User: The target is an RNA recognition motif from Popillia japonica: MANTEDMERVDKFLVNFAEEKRYCLEQLNGQRIFGPPVDEPSINLDYRYEVYIWNLPKDCYEDELLPLFWEIRDLYTFRFMLDFCGLGRGFAFAKYKTLQAAKRAHFIYDKFQIRHNQQIRVNKCRNYSRVSIGKFFN

The starting binder is a nanobody: EVQLVESGGGLVQTGDSLRLSCAASGSTSWFYYMAWFRQAPGKQRELVARVFSNGRLDYADFAKVRFTISRDTAKQTVYLQMSSLRPEDTAVYYCAVFRAAEQYWGQGTQVTVSS

Backbone model:
């Protein structure tokens, strides 16, 4: 799926979007990270401020995802997960500056029909520090 | 505010082609996608095709072969070229655009395909 044209399109989008919005852009540990804002680099936001975005089409990248989650307002970071080959893993995370924005992202975009035959899913993140084998806490 | 004006509908015969046009106007110049939907009598409104801001096209299965969507970004206009029309394509065709977590609709244009 990942071809040179797709990667160039996405790369150009990310550079332009980050510059326009004055957000940081970096790739680290299998994640392509948009944000934080250059003016707000050190806000400590826990799992409650973040949504988990999954069931992404294999050809769906930040140039389609960032505009959606940006329009919720108060986006802090957007993390697109990559595999070893640099391809999308089918999920991403959006962290917001407010709990209200994270709730809006979940409410508005869960089951959003990104393709005529595929819905993305958006869920609240769980408190992973309390996870035991086979169980998750909210 | 977004205003959408469709044109190009009408009565045609089986096998004909028809080109629909939709011009978007208002205070914004950016849409996440521009799209065509249709609604036949007694049926639910269904997606025909979309064009996203990155240029990606997304077609319903029934439309993939016979219909082509295109966009003129400078004019904020979306087109639907319909070929090999069949009676089952008879419907009101609606222009739609998406931005700011909202979908906006035109008034619709009637397409009628006779046997």
């Amino acid at each position: 799926m990942a071809n040179t044209e797709d990667m160039e399109r996405v790369d150009k989008f990310l550079v332009n979007f980050a510059e326009e919005k004055r957000y940081c852009l970096e790739q680290l540990n299998g994640q392509r990270i948009f944000g934080p804002p250059v003016d707000e680099p050190s806000i400590n936001l826990d799992y409650r401020y973040e949504v988990y975005i999954w069931n992404l089409p294999k050809d769906c990248y930040e140039d389609e995802l960032l505009p959606l989650f940006w329009e919720i307002r108060d986006l802090y970071t957007f993390r697109f997960m990559l595999d070893f080959c640099g391809l999308g893993r089918g999920f991403a995370f959006a962290k917001y500056k407010t709990l209200q924005a994270a709730k809006r992202a979940h409410f508005i975009y869960d089951k959003f029909q990104i393709r005529h035959n595929q819905q993305i899913r958006v869920n609240k993140c769980r408190n992973y520090s309390r996870v035991s084998i086979g169980k998750f806490f909210n | 505010e977004v205003q959408l004006v469709e044109s190009g509908g009408g009565l045609v015969q089986t096998g004909d082609s028809l080109r629909l046009s939709c011009a978007a106007s208002g205070s914004t110049s950016w849409f996440y996608y521009m799209a065509w939907f249709r609604q036949a009598p007694g049926k639910q409104r269904e997606l025909v095709a979309r064009v996203f801001s990155n240029g990606r096209l997304d077609y319903a299965d029934f439309a993939k072969v016979r219909f082509t969507i295109s966009r003129d970004t400078a004019k904020q206009t979306v087109y639907l070229q319909m070929s090999s029309l069949r009676p089952e394509d008879t419907a009101v065709y609606y222009c739609a655009v998406f931005r700011a977590a909202e979908q906006y609709w035109g008034q619709g244009t009637q397409v009628t395909v006779s046997s």

How does it sit?

Expert: All structures and binding outcomes here are computed, with nothing measured, and numbering runs sequentially along each chain. The binder's Trp30, Tyr32 and Asn54 meet a helical patch spanning the target's Asp63 to Leu68. Its CDR2 and framework residues Leu47 and Asp61 engage the target loop from Gln113 to His116, while CDR3 reaches the target's Ile108 and Phe112.

User: With that as the baseline, round one changes phenylalanine 98 to valine. This CDR3 ring rests on the target's Phe112. Should that enhance or reduce affinity?

Expert: It is expected to reduce it greatly, and no reliable pose emerges. Valine is probably too short to replace the ring's contact.

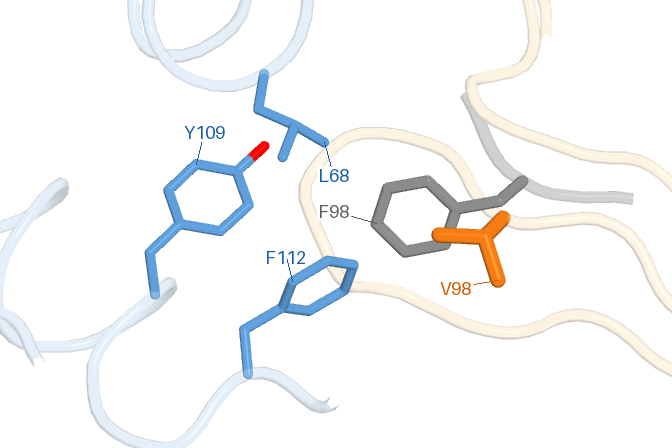
Phenylalanine 98 to valine near the target's Tyr109 and Phe112, with the old side chain gray, the new orange and target residues blue. These views use one predicted model apiece and draw its polar contacts as dashes; the text counts only contacts that most of the models share.

User: Next come tyrosine 32 to valine and phenylalanine 52 to arginine. In CDR1, Tyr32 hydrogen-bonds to the target's Glu64 backbone and lies against Glu64, Pro67, Leu68 and Phe112. In CDR2, Phe52 grazes the target's Ile114 and Arg115. True or false: this costs binding.

Expert: True, a large loss is predicted, with placement uncertain. Valine lacks tyrosine's reach and arginine may repel the target's Arg115, but their effects can't be separated.

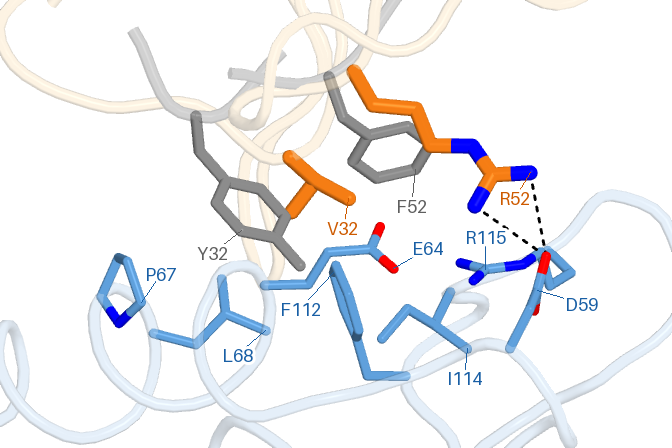
Tyrosine 32 to valine and phenylalanine 52 to arginine, with the target's Glu64, Phe112 and Arg115.

User: Take aspartate 58 to asparagine with alanine 100 to arginine. CDR2's Asp58 touches the target's Arg115 and hydrogen-bonds to His116, backbone included. CDR3's Ala100 skims the target's Glu71. What affinity change is expected?

Expert: A steep predicted decrease, without a dependable pose. Losing negative charge beside the target's Arg115 could hurt, as could added bulk at binder position 100.

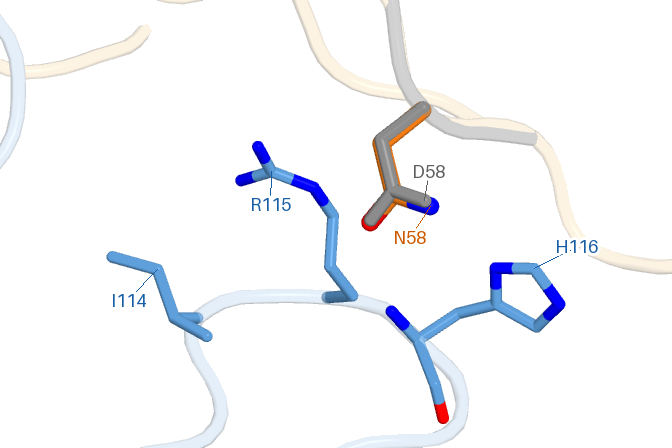
Aspartate 58 to asparagine, overlaid on the baseline pose, by the target's Arg115 and His116.

User: Consider arginine 56 to glycine. This CDR2 arginine forms salt bridges with the target's Asp59 and Glu64 and bonds to the Asp59 backbone, but also touches Arg115 and sits near Arg9, both like charges. Is the variant worse than the baseline?

Expert: Yes, far worse in the prediction, with no settled fit. The salt bridges probably outweigh the repulsion, and glycine may also loosen the loop.

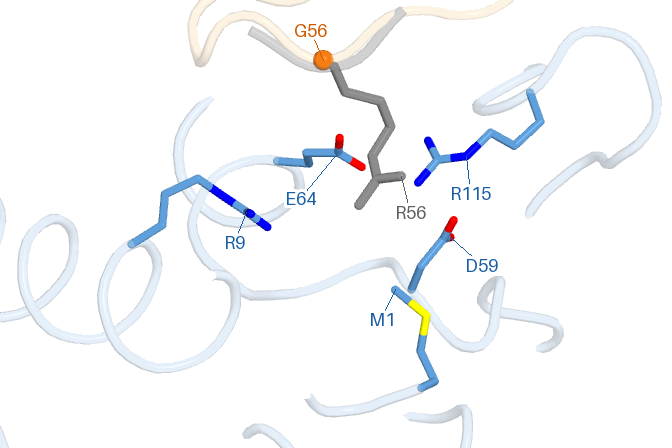
Arginine 56 to glycine, overlaid on the baseline pose, by the target's Asp59, Glu64 and Arg115.

User: Now tyrosine 32 to glycine, at the helical patch, plus arginine 50 to tyrosine. CDR2's Arg50 hydrogen-bonds to the target backbone at Gln113 and Ile114. Is binding preserved?

Expert: No, predicted binding falls sharply and the pose is unresolved. Either the missing ring or the missing arginine bonds could be responsible.

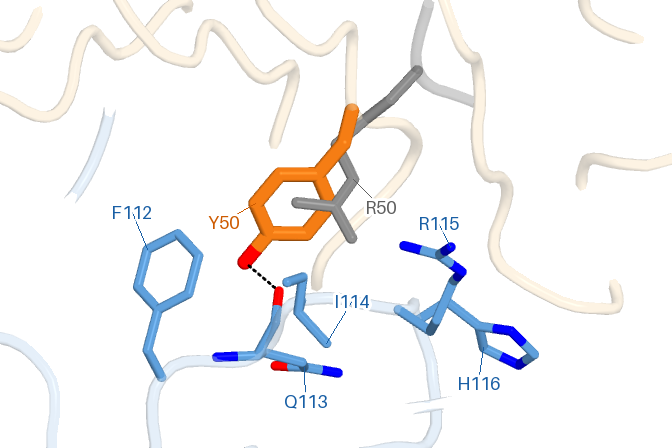
Arginine 50 to tyrosine beside the target's Gln113 and Ile114.

User: What about tyrosine 32 to histidine alone, where the ring meets the target's Pro67, Leu68 and Phe112? Gain or loss?

Expert: Seemingly a large loss, and the model can't place it reliably. A smaller, more polar ring probably neither covers that hydrophobic patch nor reaches the target's Glu64 backbone.

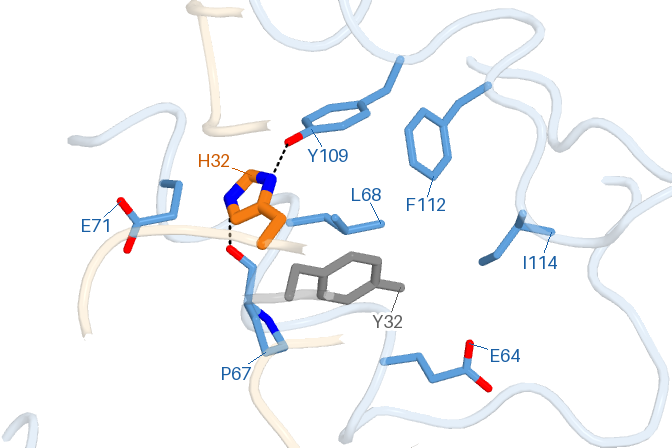
Tyrosine 32 to histidine among the target's Glu64, Pro67, Leu68 and Phe112.

User: Then arginine 56 to tyrosine with alanine 100 to histidine. The arginine pairs with the target's Asp59 and Glu64, and the alanine brushes its Glu71. Enhancing or reducing?

Expert: Expected to be strongly reducing, with no trustworthy pose. Tyrosine, like glycine, can't form the salt bridges, though the histidine may contribute too.

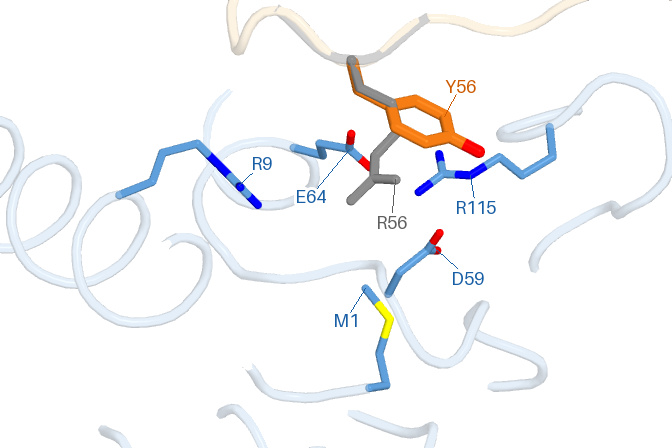
Arginine 56 to tyrosine, overlaid on the baseline pose, near the target's Asp59 and Glu64.

User: This round pairs tyrosine 32 to arginine, on the helical patch, with tyrosine 59 to glutamine. CDR2's Tyr59 bonds through its backbone to the target's His116. True or false: binding suffers.

Expert: True, heavily, according to the prediction, and the docking is unclear. Glutamine could keep a backbone bond, so suspicion falls on position 32, without proof.

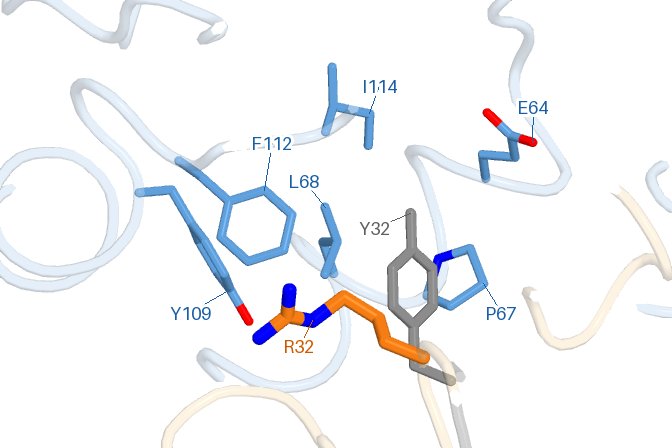
Tyrosine 32 to arginine, overlaid on the baseline pose, by the target's Glu64, Pro67 and Leu68.

User: How is affinity expected to change with arginine 50 to glutamine, at the residue bonding to the target's Gln113 and Ile114 backbone?

Expert: A clear predicted decrease. Gln50 only brushes the target's Gln113 to His116. The binder's Asn54 loses its hold on the target's Glu64, while Phe98 gains contact with the target's Leu68 and Tyr109. Arginine's length and hydrogen-bond donors seem to keep the binder seated.

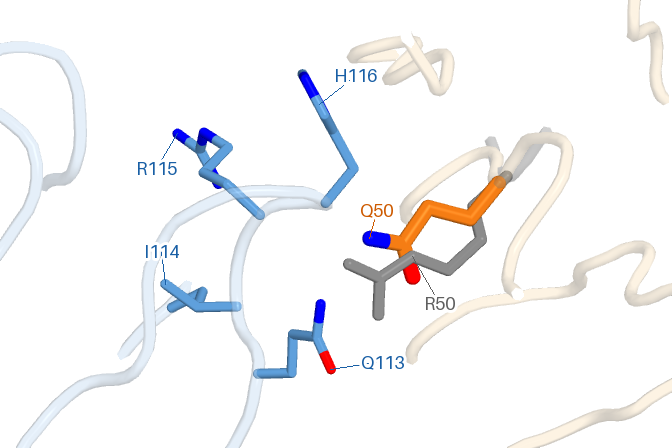
Arginine 50 to glutamine along the target's Gln113 to His116.

User: Next, asparagine 54 to glutamine with alanine 100 to proline. CDR2's Asn54 hydrogen-bonds to the target's Asp63 and Glu64, and Ala100 just reaches its Glu71. Worse than the baseline?

Expert: Yes, predicted to be much worse, with no firm placement. A longer amide might misalign those bonds, or proline might distort CDR3.

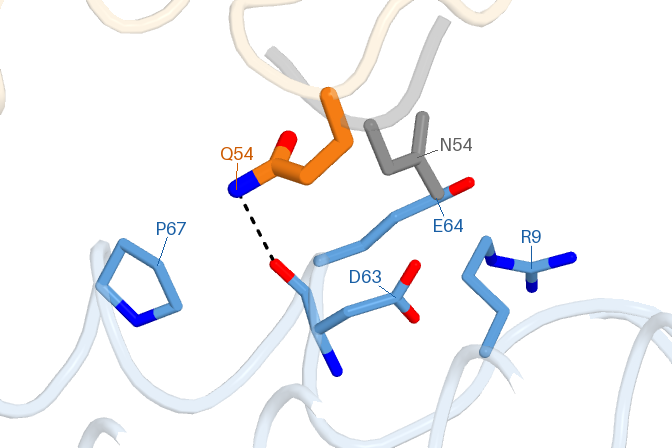
Asparagine 54 to glutamine near the target's Asp63 and Glu64.

User: Does binding survive tyrosine 32 to arginine with asparagine 54 to glycine? Both original residues bond to the target's Glu64.

Expert: No, modelled binding drops greatly and the orientation is uncertain. Two holds on that helix change together, so neither edit can be singled out.

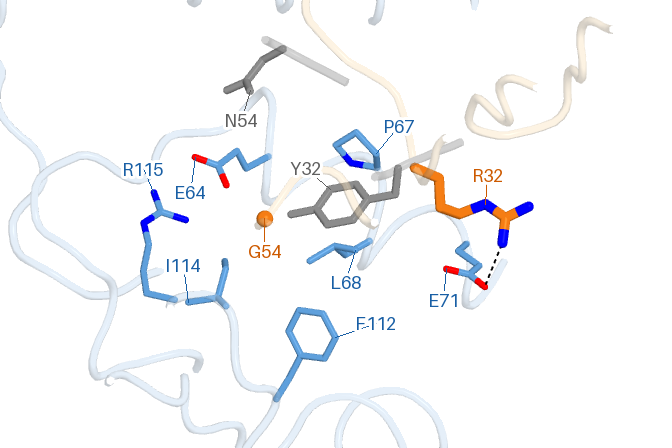
Tyrosine 32 to arginine and asparagine 54 to glycine, around the target's Glu64, Pro67 and Leu68.

User: Is phenylalanine 98 to tyrosine, at the ring resting on the target's Phe112, a gain or a loss?

Expert: Seemingly a large gain in predicted binding, and it becomes the baseline. Tyr98 still lies against the target's Phe112, presumably keeping the aromatic fit. No new contact explains the hydroxyl's benefit.

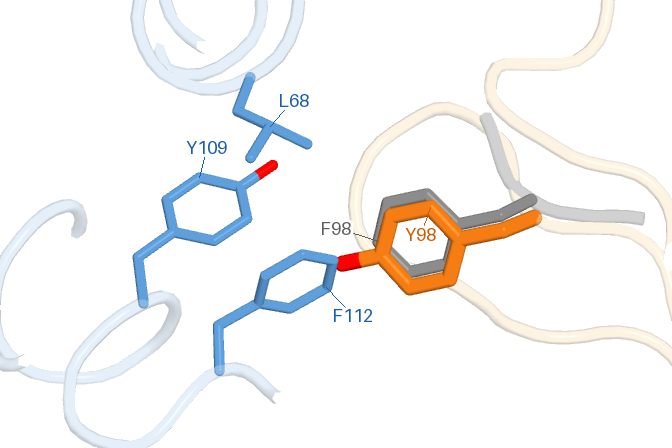
Phenylalanine 98 to tyrosine beside the target's Leu68, Tyr109 and Phe112.

User: On that baseline, is tyrosine 32 to alanine enhancing or reducing? The tyrosine still spans the target's Glu64, Pro67, Leu68 and Phe112.

Expert: Expected to be sharply reducing, with no credible pose. As with histidine, this suggests the site needs both the large ring and its hydroxyl's reach.

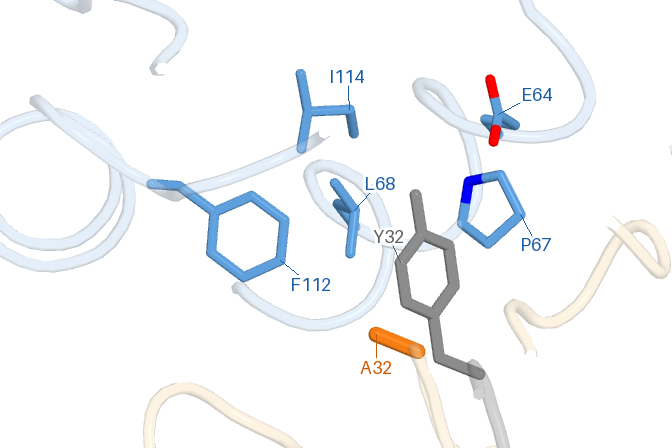
Tyrosine 32 to alanine facing the target's Glu64, Pro67, Leu68 and Phe112.

User: True or false: tyrosine 98 to serine, at the contact with the target's Phe112, costs binding.

Expert: True, the computed loss is large and the pose indeterminate. Serine keeps a hydroxyl but, like valine, lacks the ring, which appears essential here.

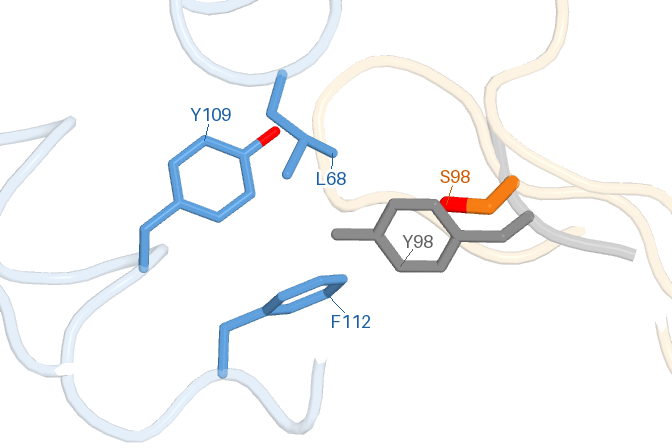
Tyrosine 98 to serine near the target's Tyr109 and Phe112.

User: In this baseline, Phe52 lightly touches the target's Glu64, Ile114 and Arg115. What change is expected from phenylalanine 52 to tyrosine?

Expert: A clear decrease in predicted affinity, although Tyr52 hydrogen-bonds to the target's Ile114 backbone. The binder's Arg56 gains a salt bridge to the target's Asp6 and stops resting on its Arg115. The extra hydroxyl may crowd the site, so a new bond need not help.

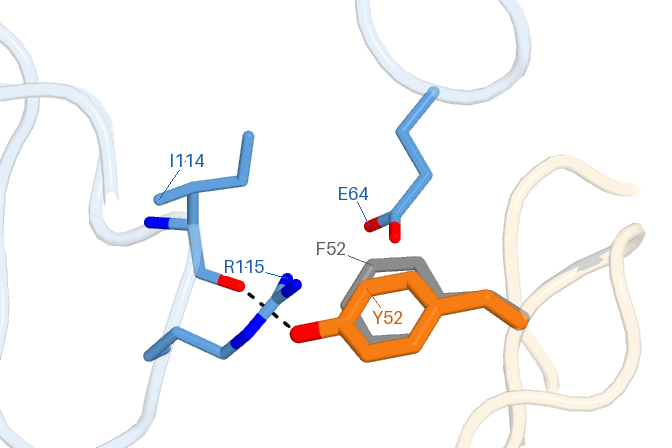
Phenylalanine 52 to tyrosine by the target's Glu64, Ile114 and Arg115.

User: Is phenylalanine 52 to tryptophan, in that same lightly touching spot, worse than the baseline?

Expert: Yes, far worse as modelled, with no convincing placement. The double ring is probably too bulky for the space between the target's helix and loop.

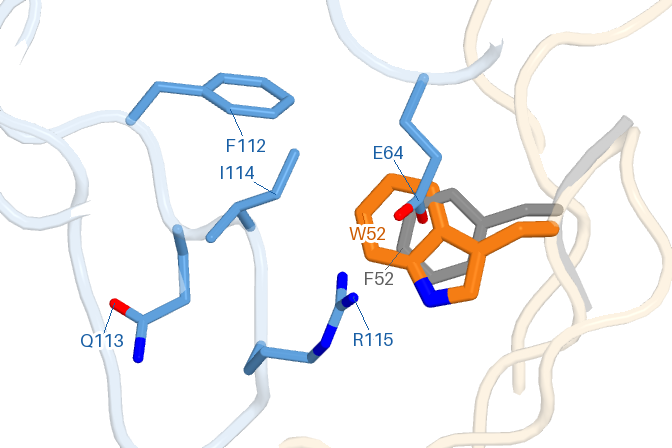
Phenylalanine 52 to tryptophan among the target's Glu64, Ile114 and Arg115.

User: Now tryptophan 30 to arginine with phenylalanine 52 to isoleucine. CDR1's Trp30 leans on the target's Pro67, and Phe52 skims its Glu64, Ile114 and Arg115. Is binding preserved?

Expert: Preserved and clearly improved in the prediction, so both edits join the baseline. Arg30 makes no lasting target contact, while Ile52 settles against the target's Glu64. A compact side chain may fit better there, but neither edit is tested alone.

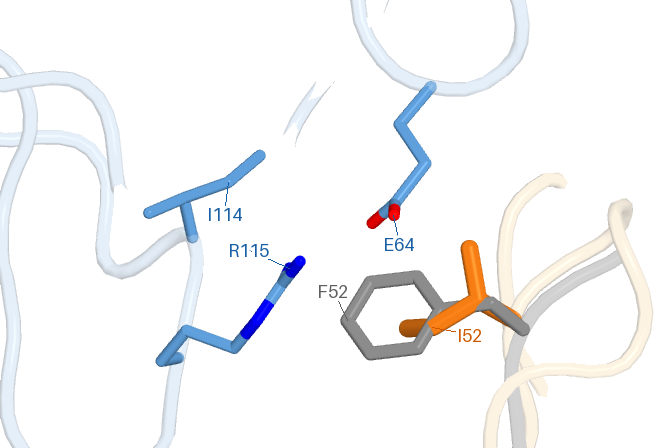
Phenylalanine 52 to isoleucine beside the target's Glu64, Ile114 and Arg115.

User: Which design is best overall?

Expert: The one carrying Arg30, Ile52 and Tyr98, predicted to bind far better than the start through a confidently modelled interface: EVQLVESGGGLVQTGDSLRLSCAASGSTSRFYYMAWFRQAPGKQRELVARVISNGRLDYADFAKVRFTISRDTAKQTVYLQMSSLRPEDTAVYYCAVYRAAEQYWGQGTQVTVSS

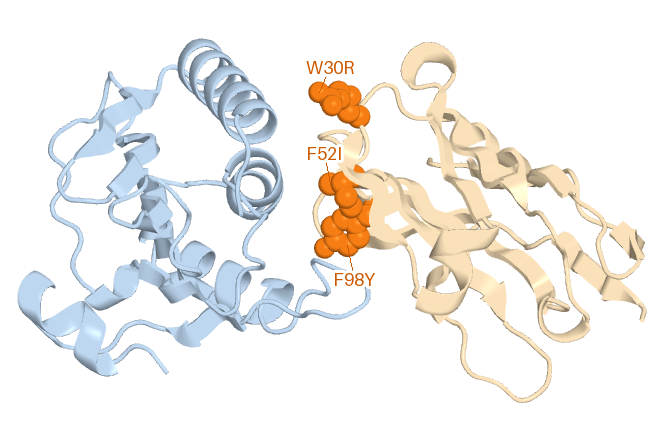
The final complex, with the target pale blue, the binder pale orange and the changed side chains as orange spheres.

User: What does this target want from a binder?

Expert: The predictions favor tyrosine at binder position 32, covering the target's Pro67, Leu68 and Phe112 and bonding to its Glu64 backbone, and an aromatic ring at 98, preferably tyrosine, against Phe112. They favor arginine at 50 for the target loop's backbone, and at 56 for the target's Asp59 and Glu64.

The binder's Asn54 and Asp58 look worth keeping for their hydrogen bonds, though they change only alongside other edits. Its Leu47, Tyr59 and Asp61 also hold the target's His116. Isoleucine at 52 is favored together with arginine at 30, so the Trp30 contact appears dispensable in that pairing.

The predictions argue against shrinking the side chains at 32 or 98, removing the arginines at 50 or 56, and putting a ring larger than phenylalanine at 52.